# Antibody recognition of a molybdopterin synthase sulfur carrier subunit

A phenylalanine on a short helix marked the site where an antibody Fv met its target, the molybdopterin synthase sulfur carrier subunit from Rhodothermales. The structures and the shifts in binding described here were computed, and none was checked by experiment.

Target sequence: MEGEERGGCWIGPAPDAFRGRPSSPFVQASPHVTVRVLLFDVLRREVGASEVTAEVPDGGTAGLLLDQLAEAHAPVARHRPVVRLAVNRRYVPAETPLADGDEVALITPVSGG

Starting antibody: VH: QVQLVQSGAEVRKPGASTKVSCKASGYTFTYYSMHWVRQAPGQGLEWMGIINPRSGEATYAQKLQGRVTMTRDTSTSTVYMELSSLRSEDTAVYYCARALLAVATPSPPLNYWGQGTLVTVSS VL: QSVLTQPSSVSGTPGQRVTISCSGSSSNIGGNSVNWYQQLPGTAPKLLIYGNNNRPSGVPDRFSGSKSGTSASLAISGLQSEDEADYYCAAIDDSLDALVFGGGTKLTVL

Numbering runs sequentially along each chain. Antibody residues are marked heavy or light, and all others belong to the target.

In the starting design, the first lead, heavy His35, Trp47 and Pro108 joined light Ile92 and Leu99 around that phenylalanine, Phe26. CDR-H3 reached the strand at Thr53 and the helix bearing Gln68 and Glu71, whose end met CDR-L2.

## Trial 1. Heavy L100S/A104N

Predicted affinity fell with heavy L100S/A104N. Heavy Leu100 had packed against Glu71 and Ala72, whereas the shorter, polar serine made no lasting contact. Heavy Asn104 kept the backbone hydrogen bond to Thr53 but packed on Val52 instead of Thr53 and Glu55. CDR-H1 also lost its hydrogen bonds to Gln68 and Ala29.

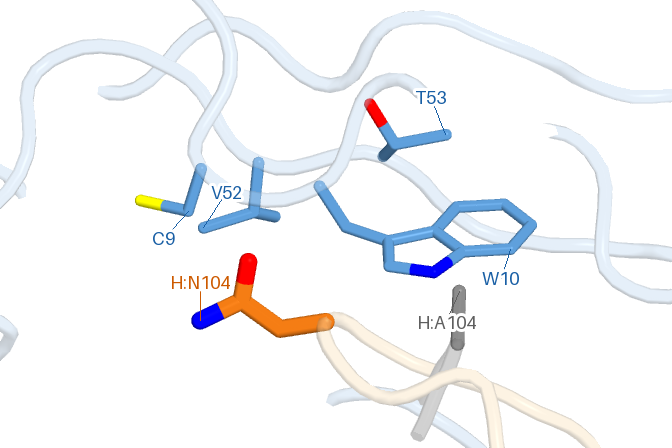
Heavy A104N near Val52 and Thr53, with the old binder laid onto the new pose, the old side chain gray, the new one orange and target residues blue. Here and below, any dashes link polar atoms that lie close in one sampled model; some don't hold up in repeat predictions, and the text doesn't count them.

## Trial 2. Heavy Y112E, light I92Q

Heavy Y112E with light I92Q lowered predicted affinity sharply, and no reliable binding mode emerged. Heavy Tyr112 had hydrogen-bonded to Glu71, which a glutamate would probably repel. Light Gln92 put a polar amide where isoleucine had lain against Phe26. Either could have been responsible.

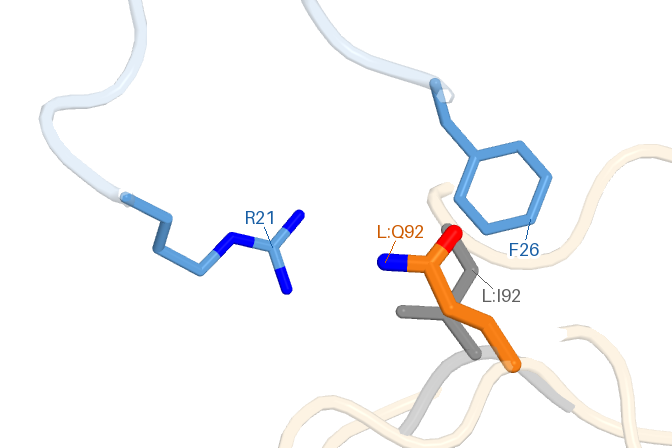
Light I92Q with Arg21 and Phe26.

## Trial 3. Heavy L100G, light Y50P

A large fall in predicted affinity followed heavy L100G with light Y50P. Glycine had no side chain to lay against Glu71 and Ala72, and proline could not reproduce the hydrogen bond from light Tyr50 to the Ala72 backbone. The antibody shifted, and a new backbone bond between light Arg55 and Ala74 evidently did not compensate.

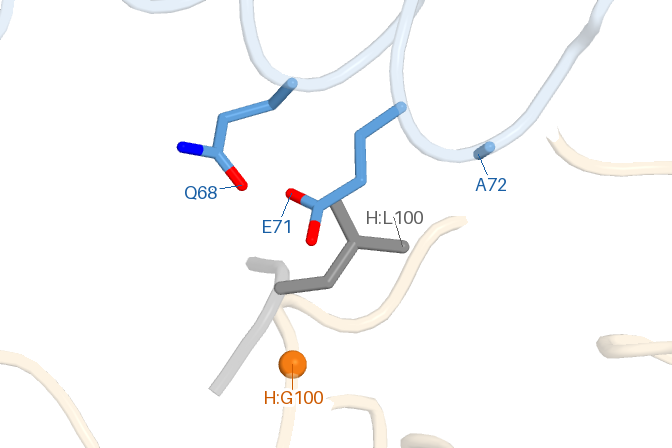
Heavy L100G with Gln68, Glu71 and Ala72.

## Trial 4. Heavy Y31F/Y32F

With heavy Y31F/Y32F, predicted affinity declined. Heavy Phe31 still packed on Pro57 and Leu64 and added Gly60. Heavy Phe32, lacking a hydroxyl, gave up the hydrogen bond to Gln68 and rested on Leu64. The pose moved, gaining some hydrogen bonds but losing contacts with Ala29.

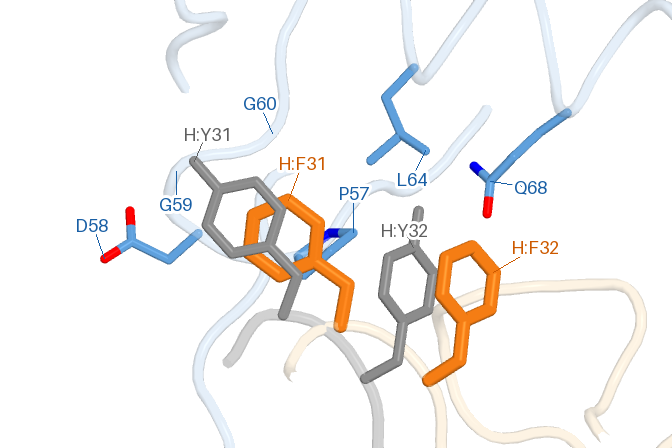
Heavy Y31F/Y32F with Pro57, Gly60, Leu64 and Gln68.

## Trial 5. Heavy Y31P/Y32R

Predicted affinity dropped steeply for heavy Y31P/Y32R, which could not be placed on the target with confidence. The pair removed both the ring covering Pro57 and Leu64 and the hydroxyl bonded to Gln68. Proline may also have distorted CDR-H1.

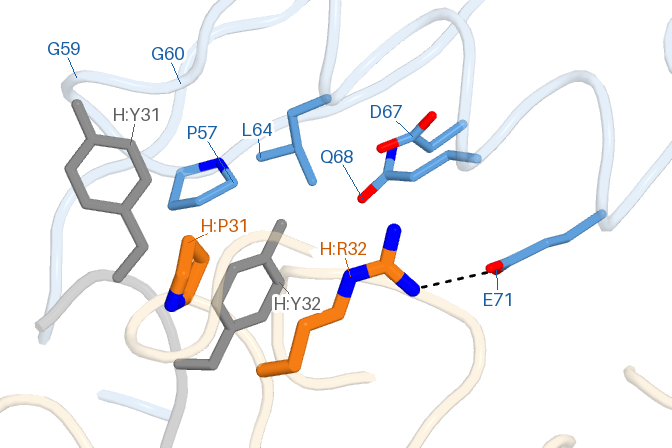
Heavy Y31P/Y32R with Pro57, Leu64 and Gln68.

## Trial 6. Heavy L100N, light I92M

Heavy L100N with light I92M brought a large fall in predicted affinity and left the pose uncertain. Asparagine was a polar substitute for the leucine on Glu71 and Ala72. Methionine remained nonpolar, but may have fitted Phe26 less well than the branched isoleucine.

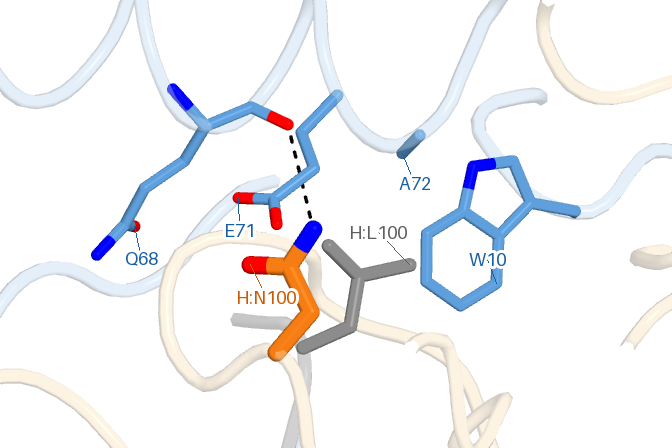
Heavy L100N with Gln68, Glu71 and Ala72.

## Trial 7. Heavy P106K, light D94T

Under heavy P106K with light D94T, predicted affinity fell. Heavy Pro106 had only grazed Phe18, and lysine found no stable partner. Neutral threonine could not keep the salt bridge from light Asp94 to Arg21, a plausible cost, although losing proline may also have loosened CDR-H3.

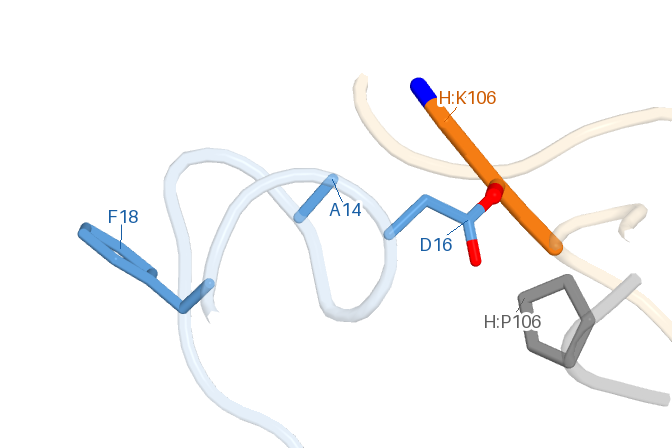
Heavy P106K with Asp16 and Phe18.

## Trial 8. Heavy E57K, light L99S

The pairing of heavy E57K and light L99S greatly reduced predicted affinity and yielded no dependable pose. Heavy Glu57 had merely brushed Gln28, while light Leu99 had helped enclose Phe26. A small, polar serine probably left that ring less covered, though the charge reversal was not tested separately.

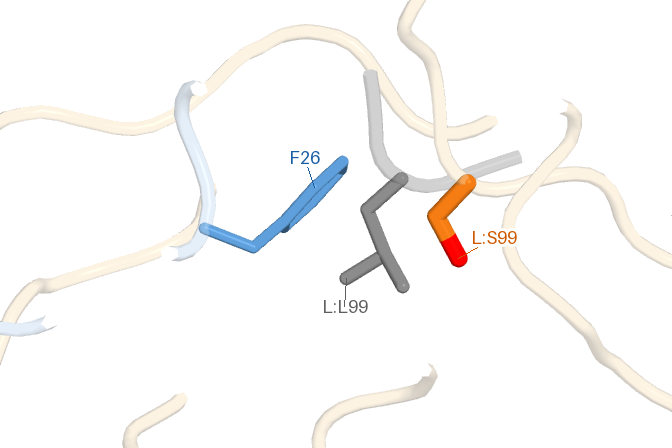
Light L99S with Phe26.

## Trial 9. Heavy T59V, heavy P108T

Predicted affinity fell far with heavy T59V/P108T, and the complex could not be modelled with confidence. Valine resembled in shape the threonine that had packed on Pro25. Replacing heavy Pro108 was the larger chemical change, removing a rigid ring that had faced Phe26 and may have shaped CDR-H3.

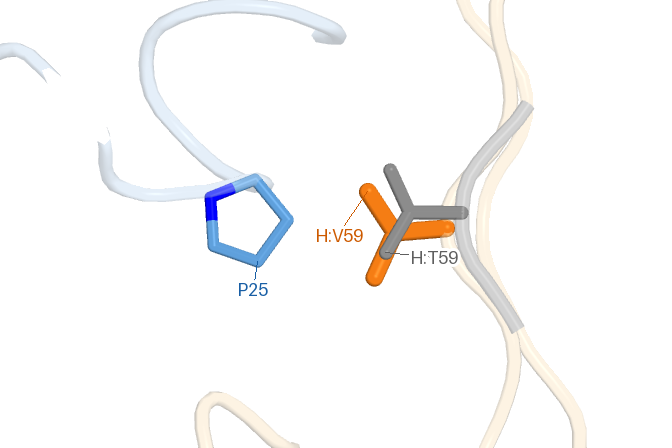
Heavy T59V with Pro25, the variant laid onto the earlier design's pose.

## Trial 10. Heavy Y31F, light S57T

Heavy Y31F with light S57T raised predicted affinity. Heavy Phe31 retained Pro57 and Leu64 and added Gly59. Light Thr57 kept the serine's hydrogen bonds to the backbone of Ala70, Glu71 and Ala74 and gained one to His73. Its branched side chain may have steadied the hydroxyl at the helix end, where backbone carbonyls commonly need partners.

Neither substitution could be credited alone, but the result suggested that Y32F had been the liability in trial 4. This variant replaced the starting design as the current lead.

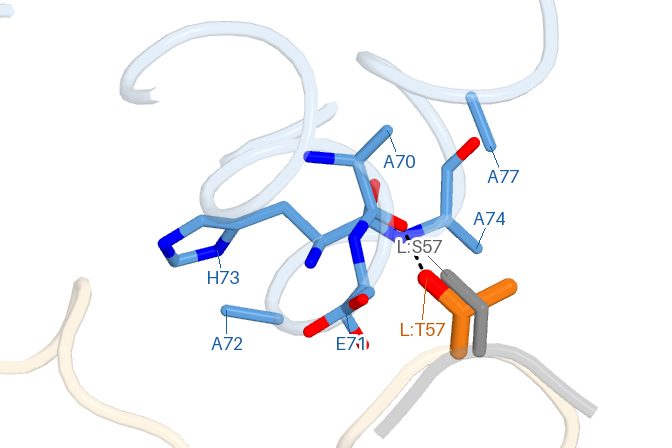
Light S57T with Ala70, Glu71, His73 and Ala74.

## Trial 11. Heavy N52L, light D94S

Relative to the current lead, heavy N52L with light D94S lowered predicted affinity. Leucine still packed on Ala29 but could not make the asparagine's hydrogen bond to its backbone. Serine, like threonine before it, forfeited the Arg21 salt bridge. The antibody moved, and light Leu99 lost its packing on Phe26.

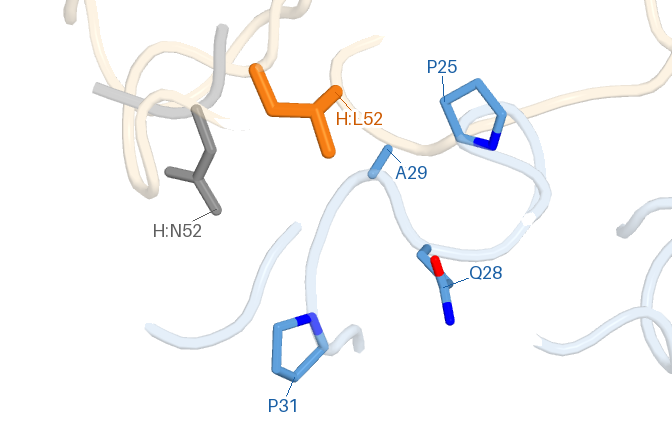
Heavy N52L with Gln28 and Ala29.

## Trial 12. Heavy I50L, light I92N

A fall in predicted affinity accompanied heavy I50L with light I92N. Heavy Ile50 had spanned Phe26 and Ala29, but its isomer packed only on Phe26. Light Asn92 left that ring and skimmed Ser23 to Pro25. In the altered pose, heavy Thr59 also lost Pro25. Side-chain shape, as well as polarity, appeared to matter here.

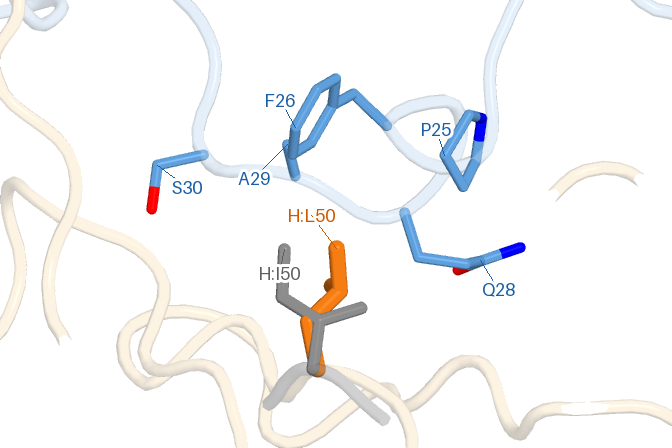
Heavy I50L with Phe26 and Ala29.

## Trial 13. Light R55K/T57D

For light R55K/T57D, predicted affinity fell markedly. Lysine, like the arginine, made only glancing contact. Light Asp57 kept the backbone-to-backbone bond with Glu71 but lost the threonine's other hydrogen bonds, probably because a carboxylate cannot donate to carbonyls. The pose shifted, and CDR-H3 lost packing on Gln68 and Glu55.

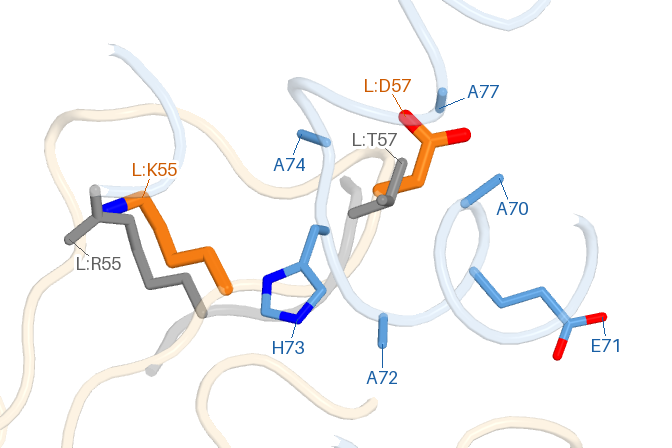
Light R55K/T57D with Ala70, Glu71, His73 and Ala74.

## Trial 14. Heavy S33A, light A98I

Predicted affinity rose with heavy S33A and light A98I. In the current lead, heavy Ser33 had hydrogen-bonded to Ser30. Alanine packed on Ala29 instead, and heavy Asn52 gained a bond to the Gln28 backbone, so a small nonpolar group seemed to suit this spot. Light Ile98, like the alanine, scarcely reached Phe26, and the contacts did not reveal its contribution. Both substitutions were kept.

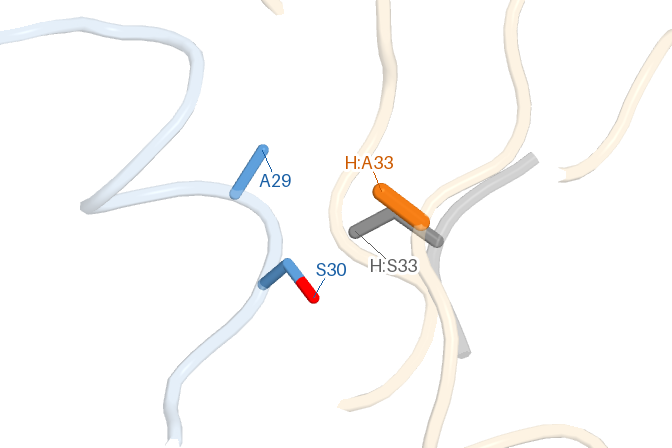
Heavy S33A with Ala29 and Ser30.

## What the target asked of a binder

The best design carried heavy Y31F/S33A and light S57T/A98I. Its predicted affinity was far above the start's, and its interface was modelled with confidence.

Final antibody: VH: QVQLVQSGAEVRKPGASTKVSCKASGYTFTFYAMHWVRQAPGQGLEWMGIINPRSGEATYAQKLQGRVTMTRDTSTSTVYMELSSLRSEDTAVYYCARALLAVATPSPPLNYWGQGTLVTVSS VL: QSVLTQPSSVSGTPGQRVTISCSGSSSNIGGNSVNWYQQLPGTAPKLLIYGNNNRPTGVPDRFSGSKSGTSASLAISGLQSEDEADYYCAAIDDSLDILVFGGGTKLTVL

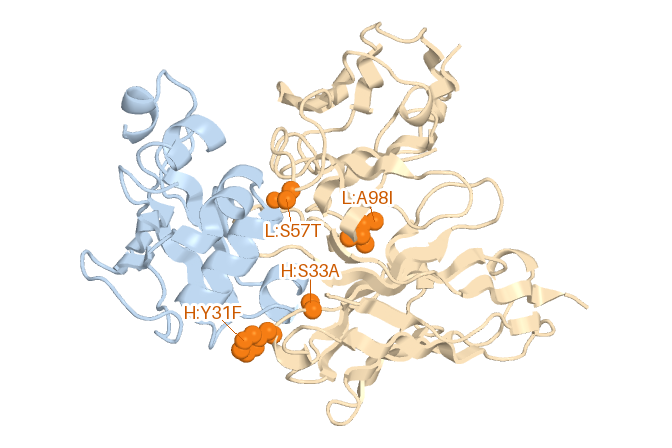
The whole final complex, with the target pale blue, the binder pale orange and side chains that differ from the start as orange spheres.

Because substitutions came in pairs, each positional preference remained an inference. The predictions favored a largely nonpolar enclosure for Phe26, built from heavy His35, Trp47, Ile50 and Pro108 and light Ile92 and Leu99. Nearby, they favored heavy Ala33 against Ala29, an amide at heavy 52 for the adjacent backbone, and an acid at light 94 for Arg21.

Elsewhere, they favored an aromatic ring at heavy 31 over Pro57 and Leu64, heavy Tyr32 for Gln68, and heavy Ala104 along the Thr53 strand. The helix end was best served by heavy Leu100 and Tyr112, light Tyr50, and a small hydroxyl donor at light 57.

The predictions disfavored polar replacements around Phe26, small or polar residues at heavy 100, loss of the Arg21 salt bridge, and acids facing Glu71 or the neighboring backbone carbonyls.